Engineer: The target is a DUF721 domain-containing protein from Planctomycetota: MNRPSDPPKPRVQSIGSLVGQLISRRGYAQIAATDRFHEAIAAAVGKDLAAEVTVGKLNRGVLKVFAKDSVTIQELTFQKRSIIKQIGKQVPDAKISDIRFAVLTRS

The starting nanobody, numbered sequentially along its chain, is: QVQLVESGGGLVQPGGRLRLSCAASGFTDDSYYMQWYRQSPGTERELVAAISASGRFTDYGDSVKGRFTISRDNAKTTVYLEMNSLKPEDTATYYCSADHRGNEYWGRGTQVTVSS

Predicted starting complex, target first:
């Protein structure tokens, strides 16, 4: 449940620095949902490969998942069905139907 | 190589308590999703409780919410099911299950009987 008219956050920080930012219910709920998807991915593909991904937004049953490079995306794609199955077990309310993988492109 | 061994089942009176344990061995890391299922003769297997690898996220079947608690101790590679306020309808074989790296593992089950 979000508070009305929350002030703009000064800057989005990494997950590791979010302890001081748990004032916002929207930010807190988003962190919990992201962590839950990440744990499901780890259960599907293992801790090492899951450490290479960043969970993006869920839109109309399609979860965006980012990886560092195309080799990692190839590995994730081979395991897409297993990832979807595990998310369905761990996050049934998300109603995931598909995952789209992309390289996290930042300069 | 992977083994799941349930223990702690038994006969208990209505209103009683039991703690089930699922000892896991043979996993290469602790990134496994754990579940308890139960099945009575003539019924479908039913999800009882589930816990994420970190232990941060748990889910319960509607019939056991508020009475059962799932937890895990990753240092001991063991998952627990605390069962309180037991009812005759909780009588079943309880199975531990794990999902790890695309594979599904099952224990042999432990019997819980709730009877006067």
């Amino acid at each position: 449940m979000n508070r009305p008219s929350d002030p703009p956050k000064p800057r989005v920080q990494s997950i590791g620095s979010l302890v001081g930012q748990l004032i916002s219910r929207r930010g807190y709920a988003q962190i919990a949902a992201t962590d839950r998807f990440h744990e499901a991915i780890a259960a599907a593909v293992g801790k090492d490969l899951a450490a290479e991904v960043t969970v993006g937004k869920l839109n109309r049953g399609v979860l965006k998942v980012f990886a560092k490079d195309s080799v990692t995306i190839q590995e994730l794609t081979f395991q897409k069905r297993s990832i979807i199955k595990q998310i369905g077990k761990q996050v049934p309310d998300a109603k995931i139907s598909d995952i789209r993988f992309a390289v996290l492109t930042r300069s | 190589q992977v083994q799941l061994v349930e223990s702690g089942g038994g006969l208990v009176q209505p209103g009683g308590r039991l703690r089930l344990s699922c000892a896991a061995s043979g996993f290469t890391d602790d990134s496994y999703y754990m579940q308890w299922y139960r099945q009575s003769p003539g019924t479908e297997r039913e999800l009882v409780a589930a816990i994420s690898a970190s232990g941060r996220f748990t889910d319960y079947g509607d019939s056991v919410k508020g009475r059962f608690t799932i937890s895990r101790d990753n240092a001991k590679t063991t998952v627990y099911l605390e069962m309180n306020s037991l009812k005759p309808e909780d009588t079943a074989t309880y199975y531990c299950s794990a999902d790890h790296r695309g594979n599904e593992y099952w224990g042999r089950g432990t019997q819980v009987t709730v009877s006067s």

Where does it sit?

Analyst: On a mostly helical surface. CDR1 meets the target's Ala42, Lys47, Gln86, Lys89 and Gln90. CDR2 covers its Asp35, Arg36 and Glu39, and CDR3 reaches its Ala43, Ala44, Gln86 and Lys89. All structures and binding outcomes here are computed, with no measured affinities behind them. Substitutions are always in the binder, and each candidate is compared with the template, the best design so far.

Engineer: What do D59S and D99Y do?

Analyst: Computed binding goes down sharply, and no reliable pose emerges. The binder's Asp59 and Asp99 form salt bridges with the target's Arg36 and Lys89, which neither neutral replacement can keep.

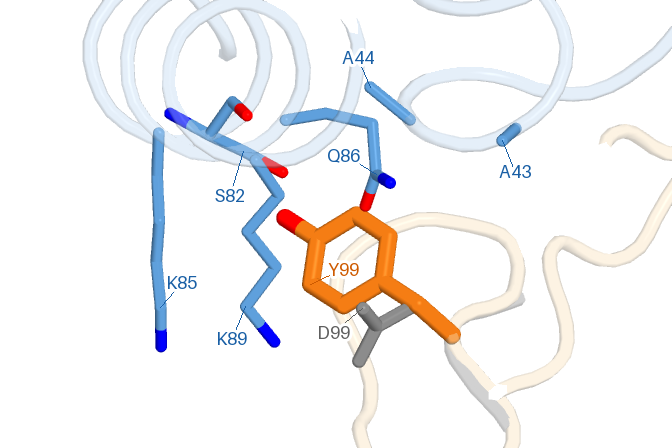
D99Y overlaid on the template pose near Gln86 and Lys89, with the old side chain gray, the new one orange and target residues blue. Each close-up shows one of several predicted models, with close polar atoms joined by dashes; a bond that most other predictions lack is treated as absent in the text.

Engineer: And D99Y with S54K?

Analyst: The pair is strongly disfavored by the calculation, again without a dependable pose. Ser54 in CDR2 hydrogen-bonds to the target's Glu39, and lysine may be too long there despite its complementary charge. Tyr99 is common to both candidates but never appears alone.

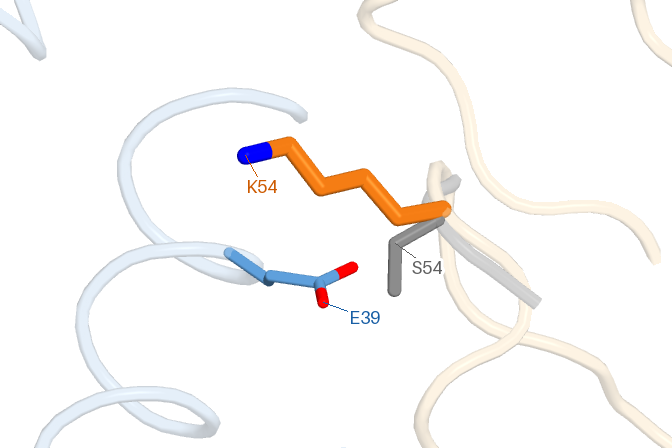
S54K overlaid on the template pose beside the target's Glu39.

Engineer: How about T58Q and R101T?

Analyst: They are expected to hurt badly, leaving the placement uncertain. Thr58 in CDR2 has no stable target contact, while Arg101 in CDR3 bonds backbone to backbone with the target's Ala43. Branched threonine might distort that loop, but the contacts don't settle it.

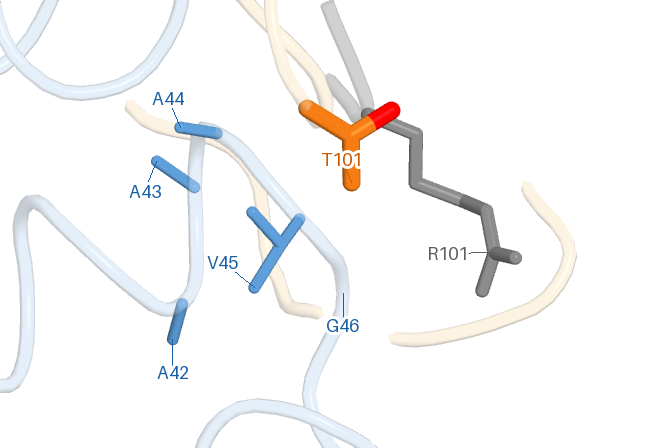
R101T overlaid on the template pose near the target's Ala43.

Engineer: What about D99T and H100Y in CDR3?

Analyst: They are predicted to improve binding, and this becomes the template. Thr99 still rests against the target's Gln86 and replaces the Lys89 salt bridge with a hydrogen bond, so the charge seems dispensable. Tyr100, like histidine, only grazes the target's Ala43. The binder's Gly102 gains a backbone bond to Ala43, and its Asp29 settles against the target's Lys47 as its Asp30 loses that salt bridge.

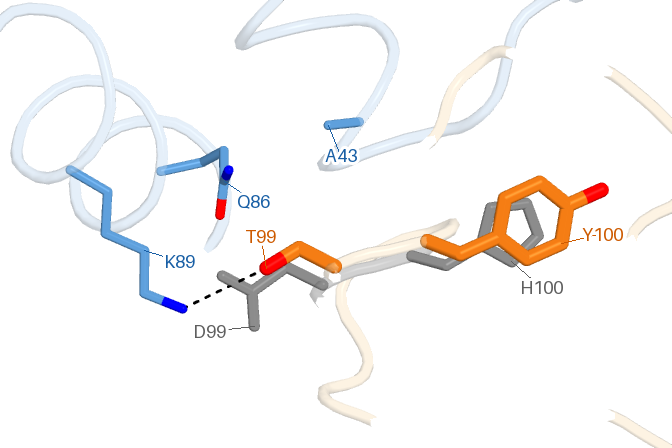
D99T and H100Y with the target's Ala43, Gln86 and Lys89.

Engineer: Y33N with A53K?

Analyst: Computed binding drops steeply, with no trustworthy pose. Tyr33 in CDR1 lies against the target's Gln90, and Ala53's backbone bonds to the target's Glu39. Losing the ring or crowding CDR2 with lysine could each be responsible.

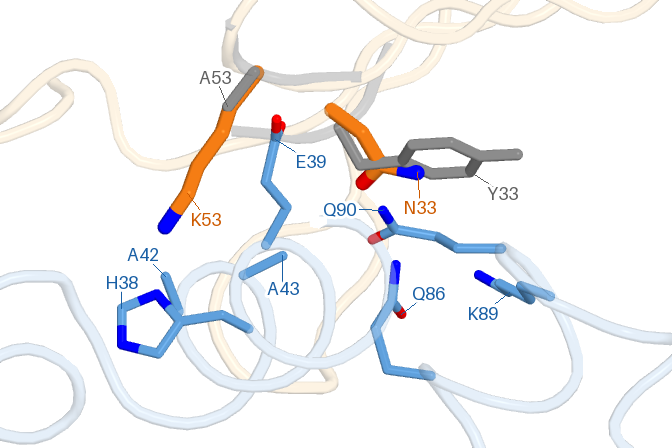
Y33N and A53K overlaid on the template pose near the target's Glu39 and Gln90.

Engineer: S52A and R101K?

Analyst: These are expected to help, and both carry forward. Ala52 in CDR2 gives up serine's hydrogen bond to the target's Glu39, just brushing it and Gln90. Lys101 keeps the backbone bond to the target's Ala43 and adds packing on Gly46, while the binder's Thr99 gains a hydrogen bond to Gln86. Those gains may outweigh the loss.

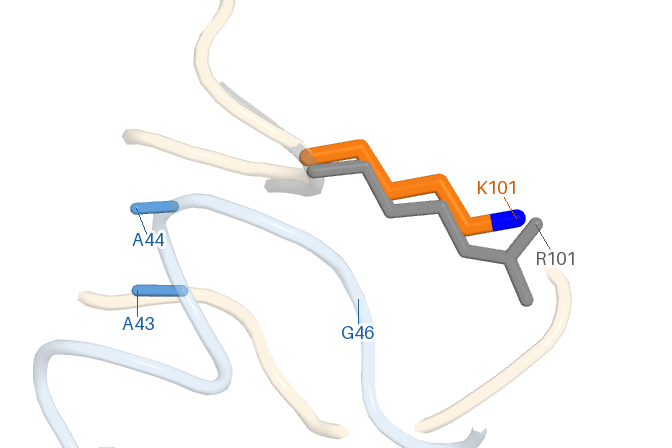
R101K beside the target's Ala43, Ala44 and Gly46.

Engineer: What happens with K101V and G102W?

Analyst: They are predicted to impair binding severely, and no pose is convincing. Both template residues bond backbone to backbone with the target's Ala43, and the binder's Gly102 also with Ala44. So close an approach probably leaves little room for tryptophan, though branched valine may contribute.

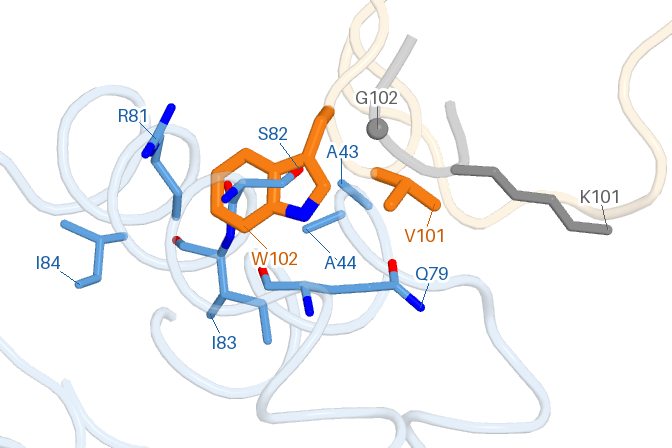
K101V and G102W overlaid on the template pose near the target's Ala43 and Ala44.

Engineer: Y33T and Y100D?

Analyst: The calculation heavily disfavors them and cannot place the binder reliably. Threonine probably cannot cover the target's Lys89 and Gln90 as Tyr33 does. Aspartate also puts a charge where Tyr100 skims the target's nonpolar Ala43.

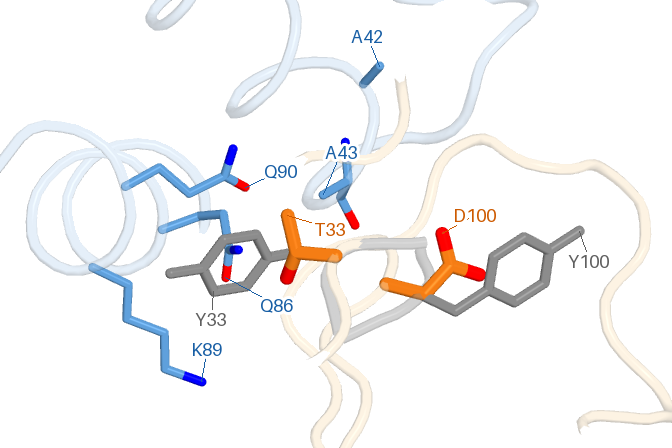
Y33T and Y100D overlaid on the template pose near the target's Ala43, Lys89 and Gln90.

Engineer: How do D29N and D59E fare?

Analyst: Computed binding goes down. Neutral Asn29 hardly reaches the target's Lys47, against which aspartate packs, perhaps because the charge attraction is gone. Glu59 loses an already faint contact with the target's Arg36, and the binder's Thr99 loses its bond to Gln86.

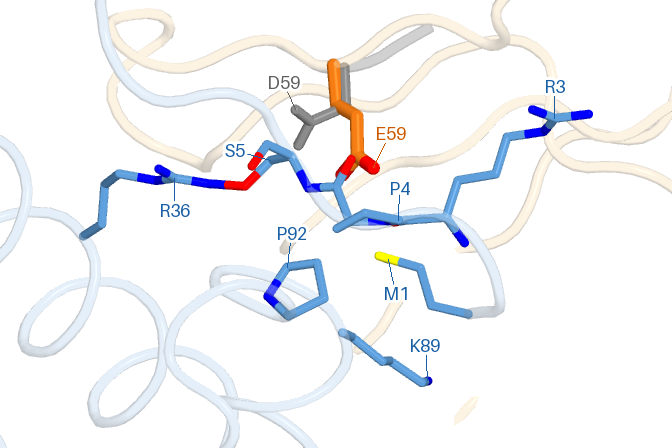
D59E with target residues including Arg36.

Engineer: S54G and E104D?

Analyst: They are expected to hurt. Asp104 in CDR3 keeps the salt bridge to the target's Lys89 and adds one to Lys85, and the binder's Arg56 gains one to Glu39. But Gly54 lacks serine's hydroxyl bond to Glu39, and the binder's Ala53 and Thr99 lose bonds to Glu39 and Gln86. Extra ion pairs apparently don't compensate.

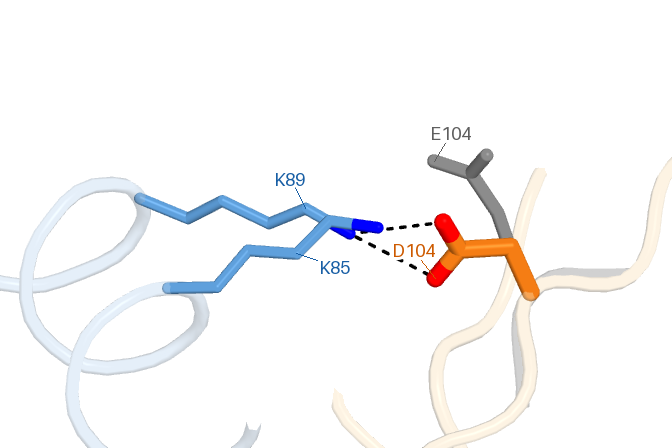
E104D with the target's Lys85 and Lys89.

Engineer: Q35L with D59T?

Analyst: This candidate is strongly disfavored and has no settled pose. The binder's Gln35 and Asp59 only lightly touch the target's Lys89 and Arg36, so the contacts don't explain a loss this large.

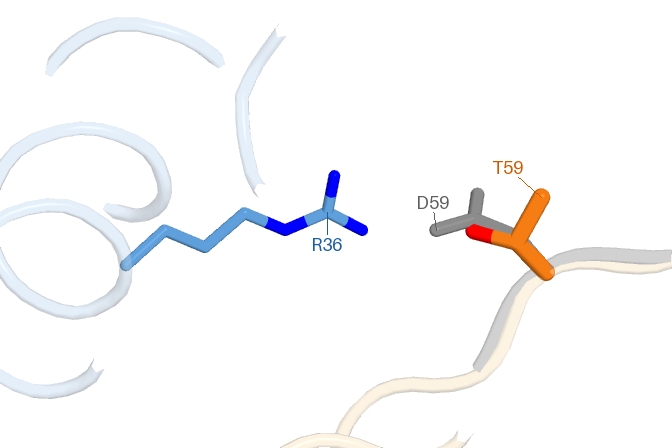
D59T overlaid on the template pose beside the target's Arg36.

Engineer: What about Y33F and F57I?

Analyst: They are predicted to impair binding. Phe33 keeps the target's Gln90 but loses Lys89. Phe57 in CDR2 spans the target's Asp35, Arg36 and Glu39, whereas isoleucine reaches only Arg36, suggesting that a broad ring fits better. The binder shifts and its Arg56 loses the Asp35 salt bridge, although its Ala52 and Thr99 gain packing on Glu39 and Ala43.

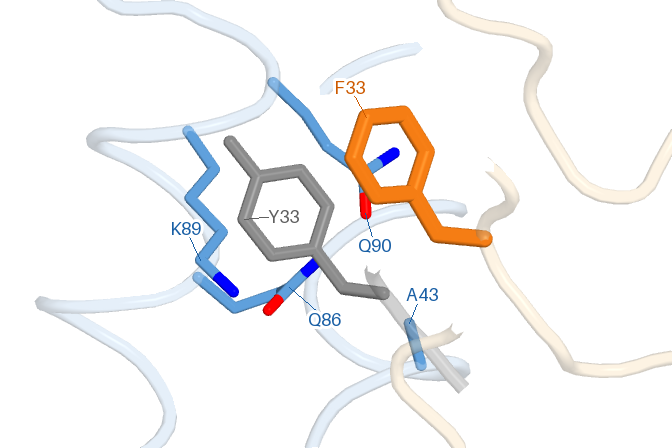
Y33F near the target's Gln86, Lys89 and Gln90.

Engineer: R56P and F57S?

Analyst: Computed binding falls a long way. Pro56 cannot form arginine's salt bridge to the target's Asp35. Ser57 touches the target's Arg36 and hydrogen-bonds to Glu39, but the binder moves, and its Ala53 and Ser54 lose their Glu39 bonds. Proline's rigidity may reshape CDR2.

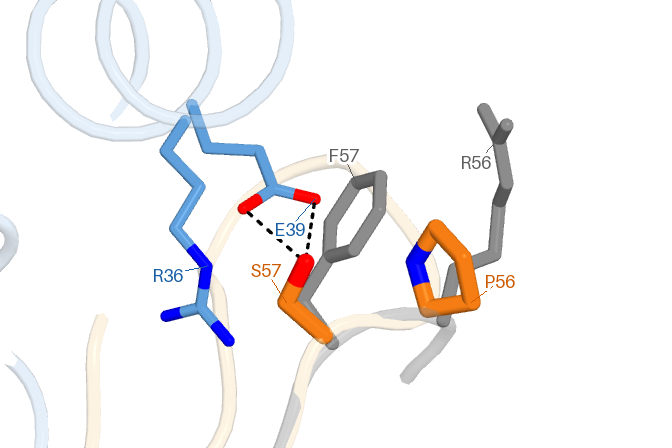
R56P and F57S by the target's Arg36 and Glu39, with the old binder laid onto the new pose.

Engineer: And R56A with F57G?

Analyst: They are expected to hurt greatly, and no credible pose remains. They remove both the salt bridge to the target's Asp35 and the ring covering Asp35, Arg36 and Glu39, which plausibly anchor CDR2 together.

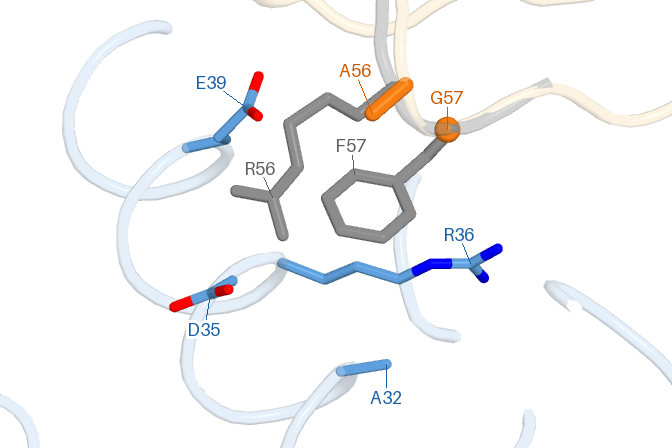
R56A and F57G overlaid on the template pose near the target's Asp35, Arg36 and Glu39.

Engineer: D29Y and Y100V?

Analyst: Predicted binding is much weaker, with the placement unresolved. Tyrosine removes the binder's negative charge beside the target's Lys47. Tyr100 scarcely meets the target's Ala43, so any cost of valine may lie in loop shape.

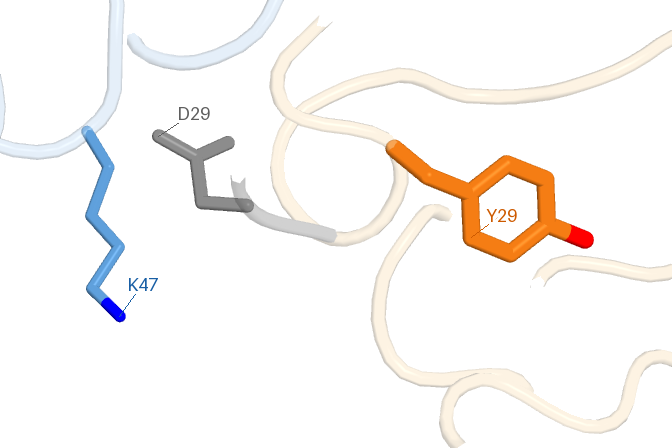
D29Y overlaid on the template pose beside the target's Lys47.

Engineer: S31A and T99N?

Analyst: The calculation favors them, making this the template. Ala31 in CDR1 stays on the target's Ala42 but leaves Lys47, where the binder's Asp29 gains a bond to the backbone and its Asp30 regains the salt bridge. Asn99 trades hydrogen bonds to the target's Gln86 and Lys89 for packing on Lys89. The binder's Lys101 adds contact with Val45, while its Gly102 loses its backbone bonds. The firmer hold on Lys47 may explain the gain.

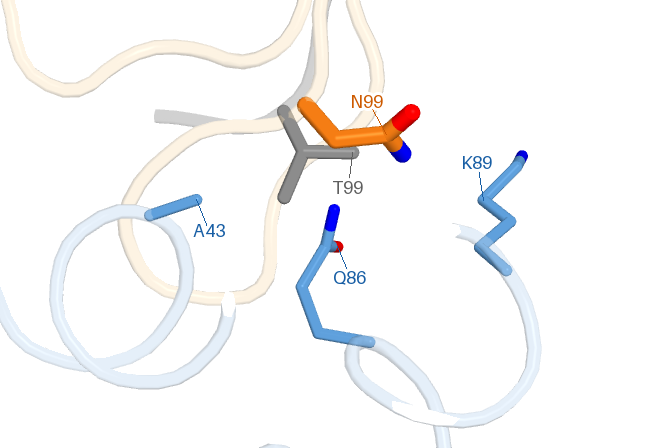
T99N near the target's Ala43, Gln86 and Lys89.

Engineer: A53G and N99S?

Analyst: Computed binding goes up, and both are kept. Gly53 retains the backbone bond to the target's Glu39, and the binder's Ala52 now packs there, perhaps because glycine lets the loop sit closer. Ser99 restores a hydrogen bond to the target's Lys89, while the binder's Lys101 loses contact with Gly46.

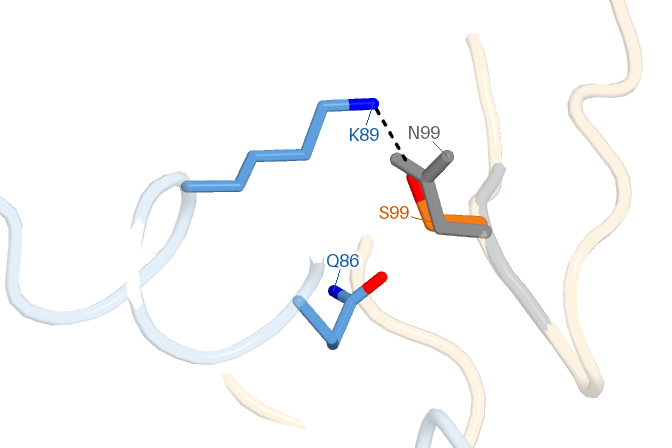
N99S with the target's Gln86 and Lys89.

Engineer: Which design comes out best?

Analyst: That one, with S31A, S52A, A53G, D99S, H100Y and R101K. It has a confidently modelled interface and is predicted to bind far better than the start: QVQLVESGGGLVQPGGRLRLSCAASGFTDDAYYMQWYRQSPGTERELVAAIAGSGRFTDYGDSVKGRFTISRDNAKTTVYLEMNSLKPEDTATYYCSASYKGNEYWGRGTQVTVSS

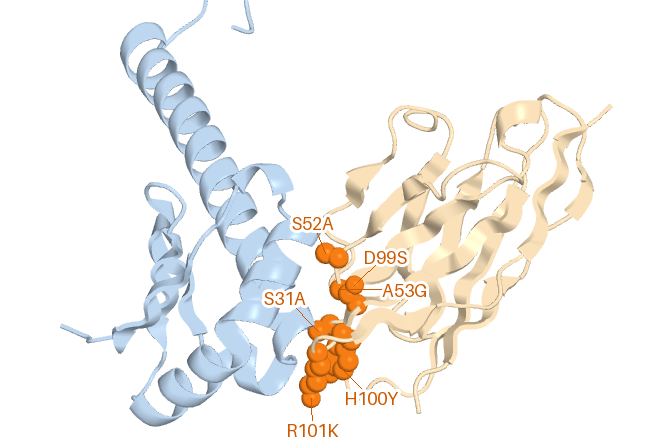
The final complex, with the target pale blue, the binder pale orange and substituted side chains as orange spheres.

Engineer: So what does this target want?

Analyst: The predictions favor small binder residues at 52 to 54 around the target's Glu39, with a hydroxyl at 54. Beside them, they favor Arg56 against the target's Asp35, Phe57 across Asp35, Arg36 and Glu39, and Asp59 against Arg36.

In CDR1, they favor Asp29 and Asp30 facing the target's Lys47, a small residue at 31 on Ala42, and Tyr33 over Lys89 and Gln90. In CDR3, the target's Lys89 suits a small, neutral polar residue at 99 alongside Glu104, while the binder's Lys101 holds Ala43 through its backbone.

They disfavor candidates with bulk at binder positions 53, 54, 99 or 102, branched residues at 101, or no ring at 33, 57 or 100. Since every substitution comes in a pair, these preferences for individual positions remain inferences.